Reading a nanobody interface on a mycobacterial TPR protein, one mutant at a time

The target is a TPR repeat-containing protein from Mycobacterium, and the chain used here may be only one domain of it. TPR repeats are pairs of helices that stack together, and they often serve as docking surfaces for other proteins. The binder is a nanobody, a single antibody domain that reaches its target mainly through three loops, CDR1, CDR2 and CDR3. Nothing here has been tested at the bench: the structures and the effects on binding all come from computer models.

Target sequence: MARGSEAVELSGDAADELRIVAAGARADLGQLEQALTVLSTPQLDPGRTGSTAARLFYAYAEILLALGRGDEALQWFLRSAAADIDGVTDAEDRVDELGAREQK
Starting nanobody sequence: QVQLQESGGGLVQAGGSLRLSCAASGNISRLSPMGWYRQAPGKEREFVAAIATSGSTEYADSVKGRFTISRDNAKNTVYLQMNSLKPEDTAVYYCASGFRTYWGQGTQVTVSS

Predicted starting complex, target first:
């Protein structure tokens, strides 16, 4: 249906990419819980693969990390790396970084 | 650490154009959305525009149709093309990397009547 649908009808990869942008803006303004909520949709399904899924999981992990929830963030970076069949993220590097949490 | 450096600000007449650049140094996540924000004297910092690595963009209603955000991932740089500038666009413009919340130092944009 190609109607002028409300944002609530957005689904698929395009909707997730827009959610990522919106969450980033919320995070930049210091609204970390709101940013997390923006990404907390049924589309946040760890069984997904592909570049958009990888980016979605990556963004979710970043917000969790900013909230101080590092163990959860690590899980989502791992899920991002697993989804990232085209190598569009550096999630594996972030996993290594979090594994060395006693940095400096 | 990641450092962001804005440039391209200045004084411009109403109706004119400016192009801001935000160069990132260090190991910035080129995978984060990056955005532009602005703060006028006595006002809170407000969202202007953001762009994801996918190319998806979002704009504040006040700048839609006049401002265009873009990014060059190879150069690790984000741009803000500002056209049809108005005096109310006068502000310090900041670049930010979403999620990890790295901020630049800001560049002044002044739009004279």
């Amino acid at each position: 249906m190609a109607r002028g649908s409300e944002a609530v009808e957005l689904s698929g990869d395009a909707a997730d990419e827009l959610r990522i942008v919106a969450a980033g803006a919320r995070a930049d303004l210091g609204q970390l819980e709101q940013a997390l909520t923006v990404l907390s949709t049924p589309q946040l399904d760890p069984g997904r693969t592909g570049s958009t899924a990888a980016r979605l999981f990556y963004a979710y992990a970043e917000i969790l990390l900013a909230l101080g929830r590092g163990d959860e963030a690590l899980q989502w970076f791992l899920r991002s790396a697993a989804a990232d069949i085209d190598g569009v993220t550096d999630a594996e590097d972030r996993v290594d970084e979090l594994g060395a949490r006693e940095q400096k | 650490q990641v450092q962001l450096q804005e440039s391209g600000g200045g004084l411009v007449q109403a109706g004119g154009s400016l192009r801001l650049s935000c160069a990132a140094s260090g190991n910035i996540s080129r995978l984060s959305p990056m955005g532009w924000y602005r703060q006028a004297p006595g006002k809170e910092r407000e969202f202007v525009a953001a762009i994801a690595t996918s190319g998806s963009t979002e704009y504040a209603d006040s700048v839609k149709g006049r401002f265009t955000i873009s990014r060059d991932n190879a150069k690790n740089t984000v741009y803000l093309q500002m056209n049809s500038l108005k005096p109310e666009d006068t502000a310090v413009y900041y670049c930010a990397s979403g999620f990890r919340t790295y901020w630049g130092q800001g560049t002044q944009v002044t739009v004279s009547s």

Residues are numbered sequentially along each chain as shown, not by an antibody scheme.

The site on the target is mostly helical. Ile20, Val21, Ala23, Gly24 and Ala25 offer a small, largely greasy surface, with Tyr58, Ala59 and Ile63 on a nearby helix. Around them sit charged residues: Glu17, Asp28 and Glu62 are negative, Arg55 and Arg94 positive. A loop adds Val88, Thr89 and Asp90.

In the starting nanobody, CDR3 residue Phe99 lies against target Ile20, Ala23, Gly24, Ala59, Glu62 and Ile63. CDR1 residues Leu31 and Pro33 cover target Tyr58, Thr89 and Asp90, and Ile20 and Val21, respectively. Framework Tyr37 hydrogen-bonds to target Asp28, and CDR2 residue Ser54 to target Glu17. Arg100, in CDR3, sits near target Arg94, which has the same charge. This nanobody is the first template, and each mutant is compared with the template of the moment.

What happens with Thr53Val/Phe99Lys/Arg100Tyr, one substitution in CDR2 and two in CDR3?

Prediction: computed binding goes down by a large margin, and the template stays. In the template, Phe99 fills the greasy patch, while Thr53 only grazes target Arg55. For the mutant, the model finds no placement it trusts, so there are no new contacts to read. A plausible factor is Lys99, since a charged side chain is a poor match for a greasy patch, but the three substitutions are not separated.

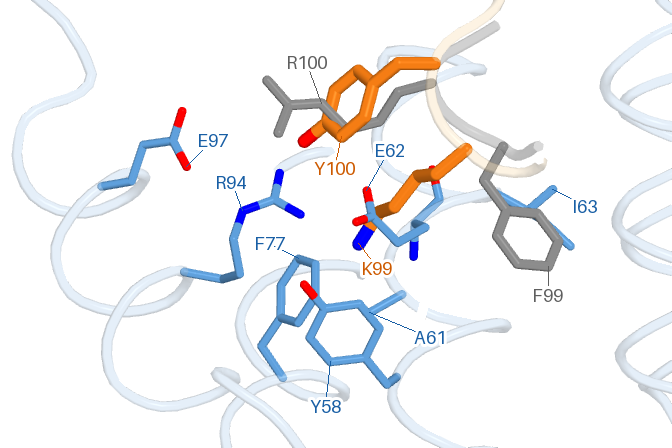
Close-up of Phe99Lys and Arg100Tyr near target Tyr58, Glu62, Ile63 and Arg94, with old side chains gray, new ones orange and the target's residues blue. Throughout, dashed lines are the polar contacts of just the one model drawn; only those that persist from model to model count as bonds in the text.

What does Ser29Phe/Thr53Trp/Ser97Thr do, with one substitution in each CDR?

Prediction: this mutant comes out ahead and becomes the template. Thr53 hardly meets target Arg55, whereas Trp53 lies against it. Phe29 has no steady contact with the target, and residue 97 grazes Asp28 before and after. Elsewhere, Thr101 and the backbone of Phe99 each gain a hydrogen bond to Asp28. Trp53 probably helps by offering a larger, aromatic surface, though the gain belongs to the set.

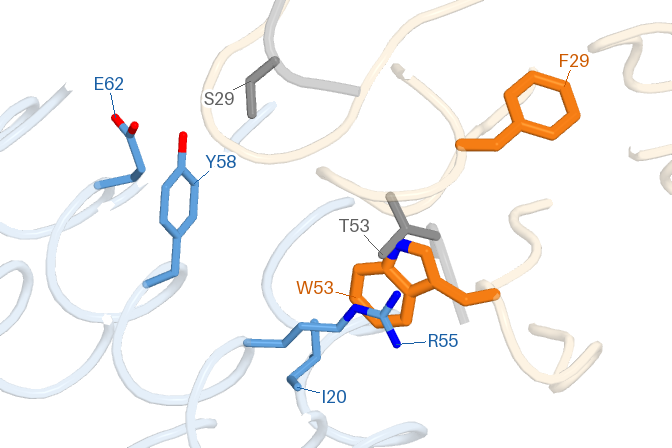
Close-up of Thr53Trp and Ser29Phe, with target Ile20, Arg55, Tyr58 and Glu62.

How does the template respond to Leu31Ala/Arg100Leu/Thr101Arg, which touches CDR1 and the end of CDR3?

Prediction: the modelled interaction gets weaker, so the template is kept. Arg100 had a salt bridge with target Asp90, and Leu100 rests on Ala27, Asp28 and Leu32 instead. Arg101 gains a salt bridge with Glu62 but sits close to the like-charged Arg94, and Thr101's hydrogen bond to Asp28 is gone. Phe99 also loses its contacts with Ile20 and Ala23. The lost Asp90 salt bridge may matter, but the shares of the three cannot be told apart.

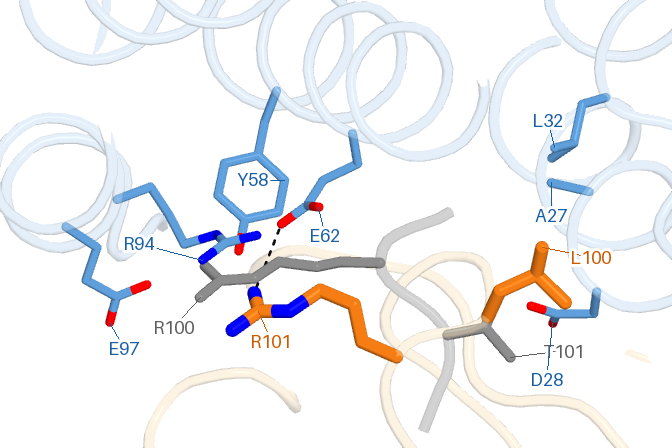
Close-up of Arg100Leu and Thr101Arg, with target Ala27, Asp28, Leu32, Glu62 and Arg94.

What about Arg30Lys/Leu31Ile/Ser56Thr, two conservative substitutions in CDR1 and one in CDR2?

Prediction: the set is predicted to strengthen binding, and it is carried forward. Residue 30 bonds to target Arg55 through its backbone, and it does so as either Arg or Lys. Ile31 keeps the contacts with Thr89 and Asp90 and adds Tyr58. Ser56 only grazed Glu17, while Thr56 hydrogen-bonds to it and rests on Leu18. Arg100 also gains a salt bridge with Glu62. Thr has a hydroxyl like Ser plus an extra methyl, which may suit a spot that is part polar and part greasy.

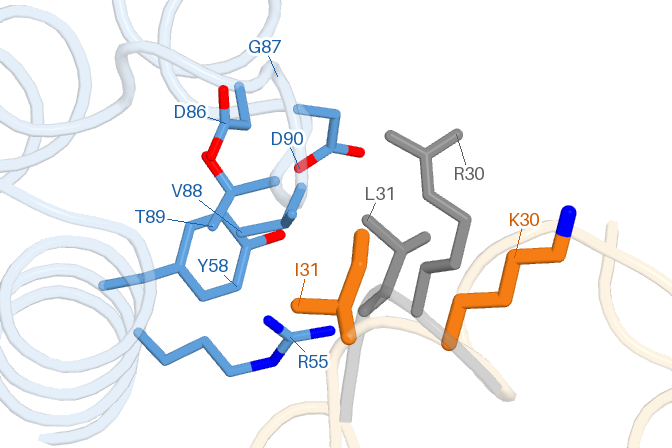
Close-up of Leu31Ile and Arg30Lys, with target Arg55, Tyr58, Val88, Thr89 and Asp90.

In CDR3, what does Phe99Trp do on its own?

Prediction: computed binding goes up, and Trp99 joins the template. Trp99 keeps all the side-chain neighbors of Phe99 on the target, namely Ile20, Ala23, Gly24, Ala59, Glu62 and Ile63, and adds Tyr58. There is a cost: the backbone hydrogen bond from residue 99 to Asp28 disappears, as does Arg100's salt bridge with Asp90. The likely reason for the gain is the larger aromatic surface. As a single substitution, this one can be credited directly.

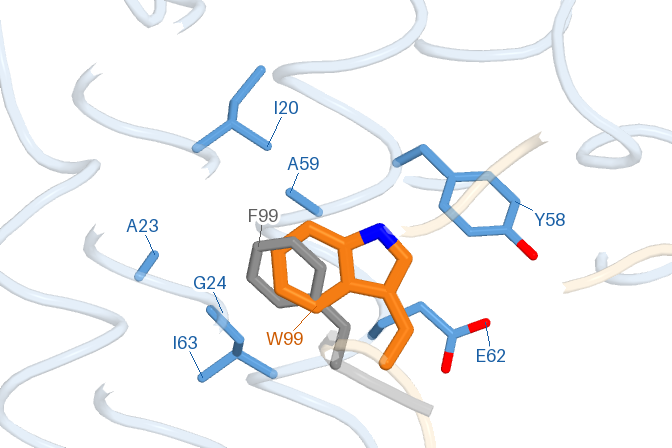
Close-up of Phe99Trp, with target Ile20, Ala23, Gly24, Tyr58, Ala59, Glu62 and Ile63.

And Thr101Arg, also in CDR3 and also alone?

Prediction: the mutant comes out behind, and the template is unchanged. Thr101 hydrogen-bonds to target Asp28. Arg101 trades that for a salt bridge with Glu62, but it ends up near Arg94, and Trp99 loses touch with Ala23. Repulsion between the two positive charges may offset the new salt bridge.

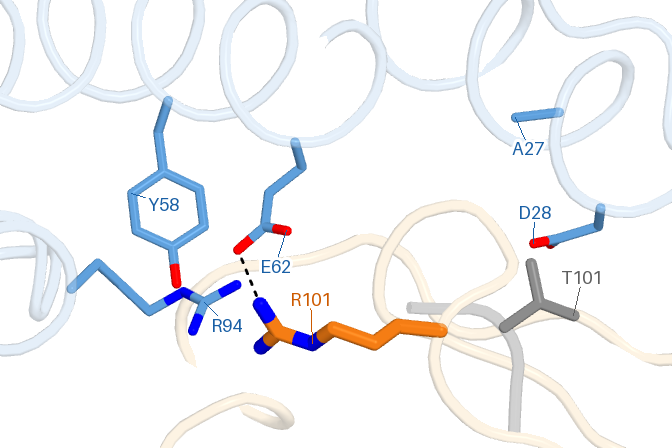
Close-up of Thr101Arg, with target Ala27, Asp28, Tyr58, Glu62 and Arg94.

What follows from Lys30Tyr/Ile31Arg/Thr56Pro, spread over CDR1 and CDR2?

Prediction: binding is predicted to weaken greatly, and the template holds. The backbone hydrogen bond from residue 30 to target Arg55 is lost, and Tyr30 merely brushes Val88. Ile31 had rested on Tyr58, Thr89 and Asp90, but Arg31 finds no steady partner. Pro56 still touches Glu17 and Leu18, yet it has no side-chain hydroxyl with which to keep the hydrogen bond to Glu17. Any of the three could contribute.

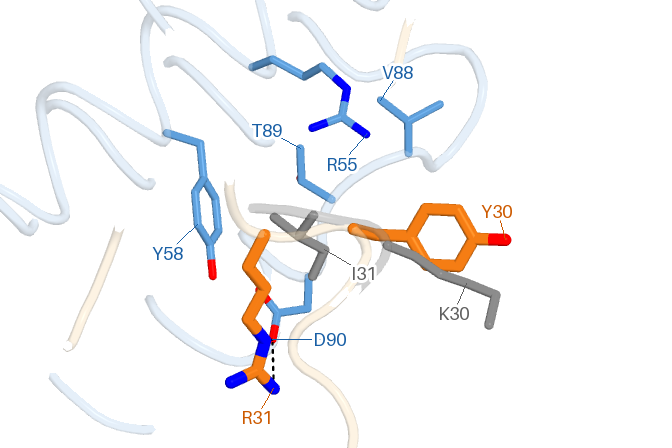
Close-up of Ile31Arg and Lys30Tyr, with target Arg55, Tyr58, Val88, Thr89 and Asp90.

What does Lys30Ser/Gly98Arg/Trp99Phe do, with one substitution in CDR1 and two in CDR3?

Prediction: the modelled interaction gets much weaker, and the template remains. Ser30 keeps the backbone bond to target Arg55. Arg98 even forms a salt bridge with Asp28, and Phe99 still covers most of the greasy patch, though without Tyr58. However, the whole binder shifts, and framework residues Tyr37 and Phe47 lose contacts with Leu29 and Ala25. Gly98 has no side chain, so a long one there may disturb a close fit.

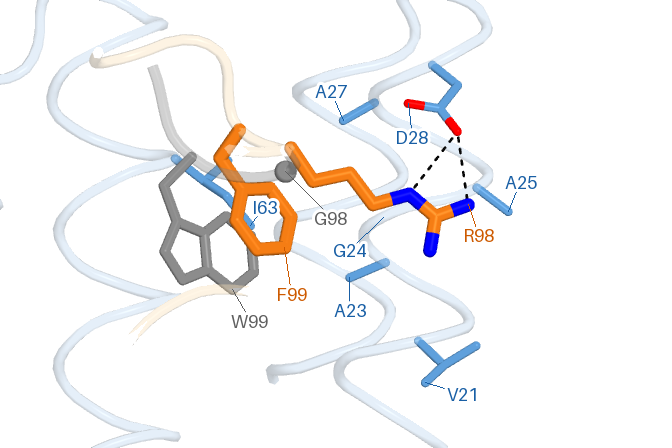
Close-up of Trp99Phe and Gly98Arg, with target Val21, Ala23, Gly24, Ala25, Asp28 and Ile63.

How does Ala50Met/Gly98Tyr fare, enlarging one small residue in CDR2 and another in CDR3?

Prediction: the pair is predicted to diminish binding sharply, and the template stays in place. Ala50 lightly touches target Val21, and Gly98 lightly touches Gly24, Ala27 and Asp28. The model offers no dependable pose for the mutant, so contacts cannot explain the drop. Added bulk at tight positions is a reasonable suspicion, no more.

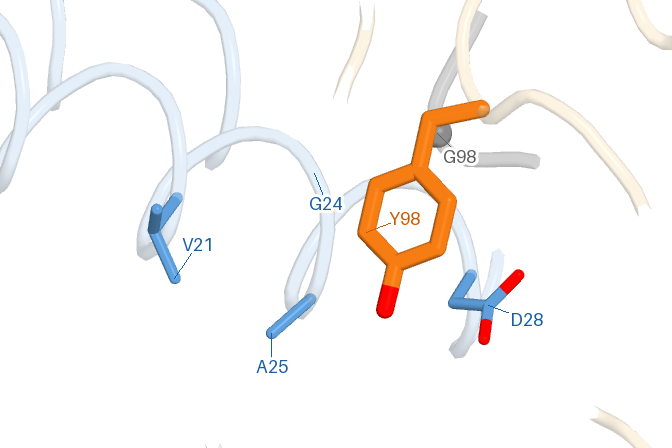
Close-up of Gly98Tyr, with target Val21, Gly24, Ala25 and Asp28.

What if CDR1 takes the single substitution Asn27Arg?

Prediction: computed binding goes down, and the template is retained. Asn27 barely reaches target Asp90, and Arg27 has no steady contact at all. Arg100 regains a salt bridge with Asp90, but Trp53 loses its contacts with Glu17, Ile20 and Arg55. Those losses fit the result, although the contacts do not show why a change at 27 causes them.

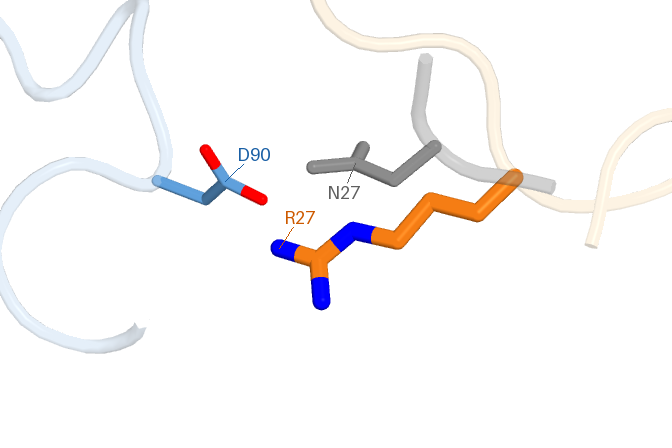
Close-up of Asn27Arg, with target Asp90.

What is the effect of Trp53Arg/Thr97Ser, in CDR2 and CDR3?

Prediction: the mutant falls far behind, and the template survives. Trp53 rests on target Glu17, Ile20 and Arg55, while Arg53 only skims Arg55. Thr56 also loses its hydrogen bond to Glu17, and framework Trp103 its contact with Asp28. Residue 97 grazes Asp28 either way. A likely factor is that Arg53 and Arg55 carry the same charge and repel each other.

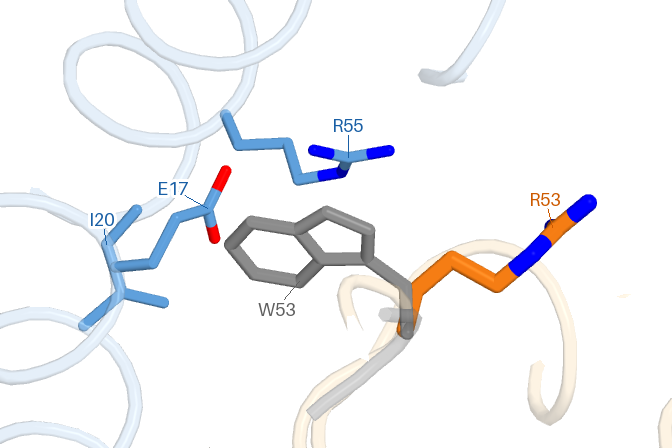
Close-up of Trp53Arg, with target Glu17, Ile20 and Arg55.

And Asn27Asp/Ser54Arg/Thr97Ser, with one substitution in each CDR?

Prediction: this set is predicted to weaken binding, so the template is kept. Ser54 hydrogen-bonds to target Glu17, and Arg54 replaces that with salt bridges to both Asp13 and Glu17. Asp27 loses the faint contact with Asp90, and Ser97 behaves much as Thr97 did. On paper the contacts look richer, so they do not explain the decline.

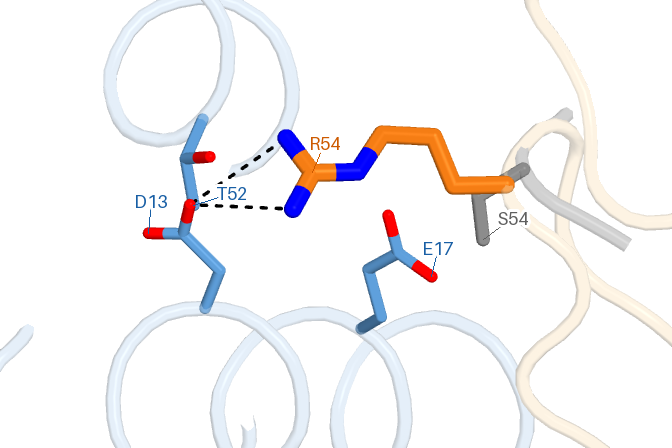
Close-up of Ser54Arg, with target Asp13, Glu17 and Thr52.

What happens when CDR3 changes at three neighboring positions, Trp99Ile/Arg100Phe/Thr101Tyr?

Prediction: computed binding drops steeply, and the template stands. Trp99 touches seven target residues, but Ile99 keeps only Tyr58 and Ala59. Phe100 still meets Tyr58 and Glu62 but cannot form Arg100's salt bridge with Glu62. Tyr101 finds Ala27, Asp28 and Leu32. Ile is smaller than Trp and not aromatic, which probably leaves much of the patch uncovered.

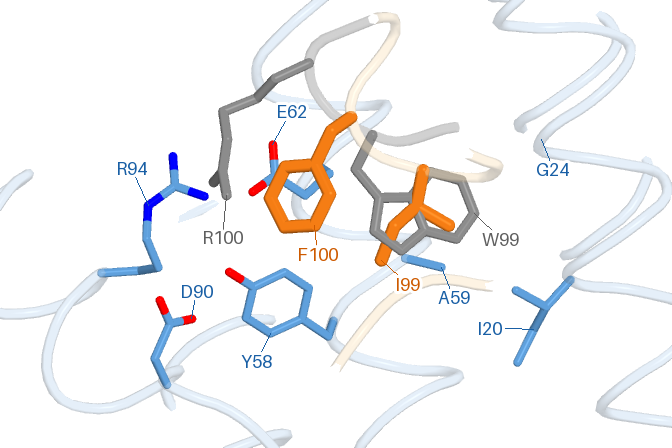
Close-up of Trp99Ile and Arg100Phe, with target Ile20, Gly24, Tyr58, Ala59, Glu62, Asp90 and Arg94.

What does Arg100Leu do by itself in CDR3?

Prediction: binding is predicted to weaken by a wide margin, and the template is not replaced. Arg100 hydrogen-bonds to target Tyr58 and forms a salt bridge with Glu62, despite lying near Arg94. Leu100 has only Leu32 for company, and Trp99 loses Ala23, Gly24 and Ile63. An uncharged side chain cannot make the salt bridge, which is the simplest reading. With nothing else altered, the drop belongs to this substitution.

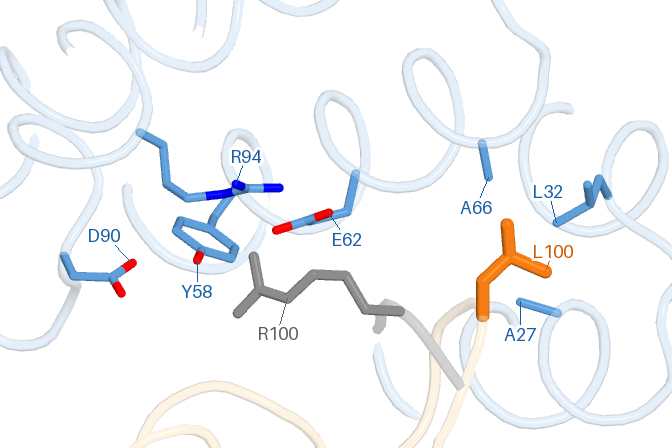
Close-up of Arg100Leu, with target Ala27, Leu32, Tyr58, Glu62, Asp90 and Arg94.

How does Lys30Ser/Arg100Asn/Thr101Ala turn out, in CDR1 and CDR3?

Prediction: it comes out far behind, and the template persists. Ser30 again keeps the backbone bond to target Arg55. Asn100 just grazes Glu62 and Arg94, and Ala101 has no steady contact in place of Thr101's hydrogen bond to Asp28. Losing the charge at 100 probably contributes, as Asn is neutral.

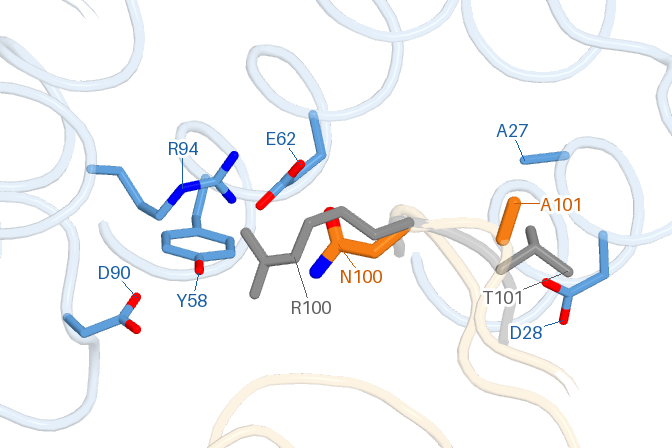
Close-up of Arg100Asn and Thr101Ala, with target Asp28, Tyr58, Glu62, Asp90 and Arg94.

Does the picture differ for Thr56Ser/Arg100Lys/Thr101Gln, where residue 100 stays positive?

Prediction: the modelled interaction is much weaker here too, and the template does not change. Lys100 keeps the hydrogen bond to target Tyr58 but swaps the salt bridge with Glu62 for one with Asp90. Ser56 loses the hydrogen bond to Glu17, and Gln101 loses the one to Asp28. A positive charge at 100 is therefore not enough to rescue this set, though the fault may lie at 56 or 101.

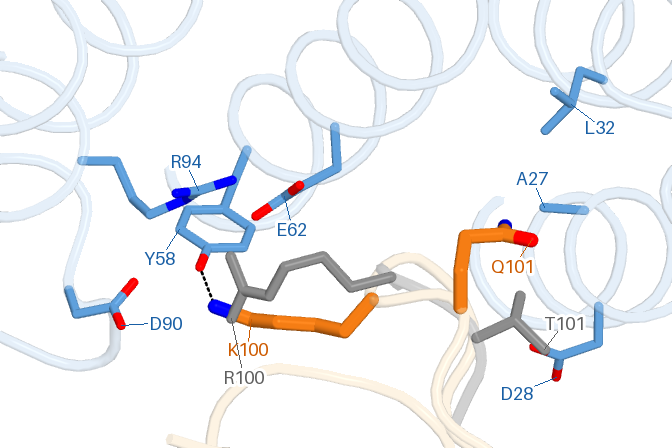
Close-up of Arg100Lys and Thr101Gln, with target Asp28, Tyr58, Glu62, Asp90 and Arg94.

What about Ala52Val/Thr101Asn, pairing CDR2 with CDR3?

Prediction: the pair is predicted to boost binding, and it becomes the template. Ala52 barely meets target Val21, whereas Val52 rests firmly on it, a greasy side chain against a greasy side chain. Asn101 has no steady contact, so Thr101's hydrogen bond to Asp28 is lost. Arg100 gains a salt bridge with Asp90 alongside the one with Glu62. The larger Val52 is a plausible source of the gain, but the pair is not split.

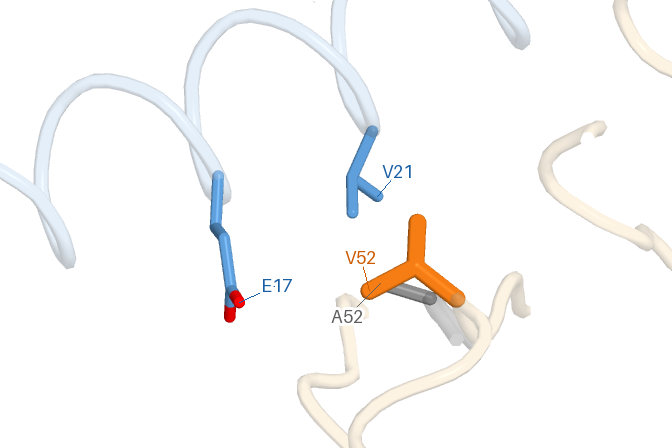
Close-up of Ala52Val, with target Glu17 and Val21.

What does Ala50Trp/Thr56Met do, adding two larger side chains in CDR2?

Prediction: computed binding falls heavily, and the template is kept. Trp50 gains target Val21, Gly24, Ala25 and Asp28, and Met56 touches Glu17 and Leu18 but loses the hydrogen bond to Glu17. Meanwhile Phe47 loses Ala25, Glu58 loses Val21 and Trp99 loses Ala23. Trp50 may be so large that it displaces its neighbors.

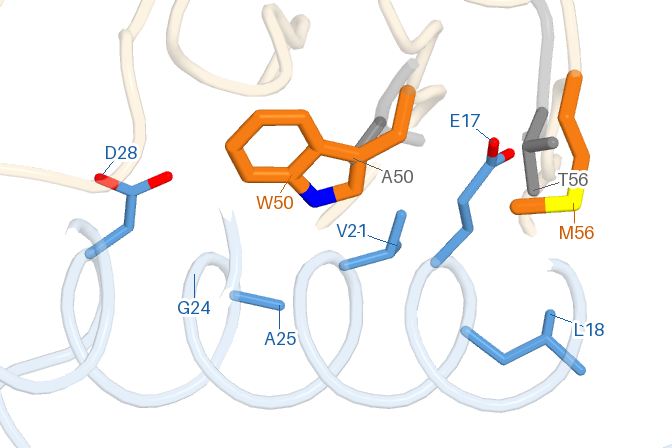
Close-up of Thr56Met and Ala50Trp, with target Glu17, Leu18, Val21, Gly24, Ala25 and Asp28.

The best design overall is thus the Ala52Val/Thr101Asn mutant, predicted to bind far more strongly than the starting nanobody.

Final nanobody sequence: QVQLQESGGGLVQAGGSLRLSCAASGNIFKISPMGWYRQAPGKEREFVAAIVWSGTTEYADSVKGRFTISRDNAKNTVYLQMNSLKPEDTAVYYCATGWRNYWGQGTQVTVSS

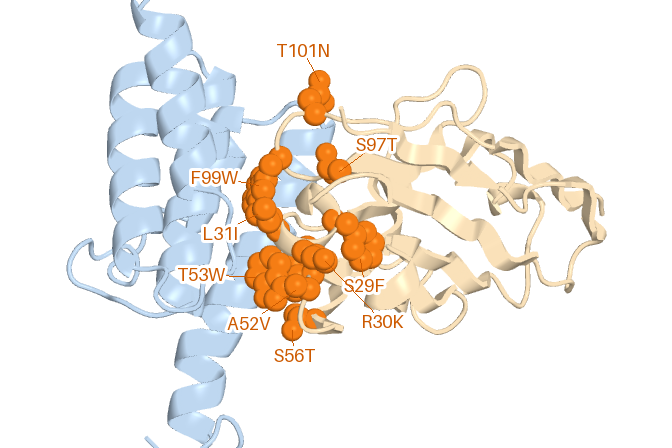
The whole final complex, with the target pale blue, the binder pale orange and the side chains that differ from the start shown as orange spheres.

What does this target want from a binder? The predictions favor a large aromatic side chain at 99, over the patch from Ile20 to Ile63. Trp beats Phe there when tested alone, while Lys and Ile appear only in sets that lose. Next to it, they favor Arg at 100, facing Tyr58, Glu62 and Asp90. Leu alone costs a great deal, and no set that replaces this Arg does well, even with Lys.

The support for other positions is less direct, because their substitutions came in groups. Trp at 53 suits Ile20 and Arg55, a greasy residue such as Ile at 31 suits Tyr58 and the loop, Thr at 56 suits Glu17 and Leu18, and Val at 52 suits Val21. Pro33, Tyr37, Phe47 and Trp103 also touch the target in the final model but were never varied.

As for what to avoid, the predictions disfavor Arg at 27 and at 101, each tested alone. They also count against larger side chains at 50 and 98, and Arg at 31, 53 or 54, though only within groups. Position 101 remains unsettled, since Asn does well in one pair without touching the target. The broader lesson is that a new contact is not always a gain: several mutants add salt bridges or greasy contacts and still come out behind, often while contacts elsewhere are lost.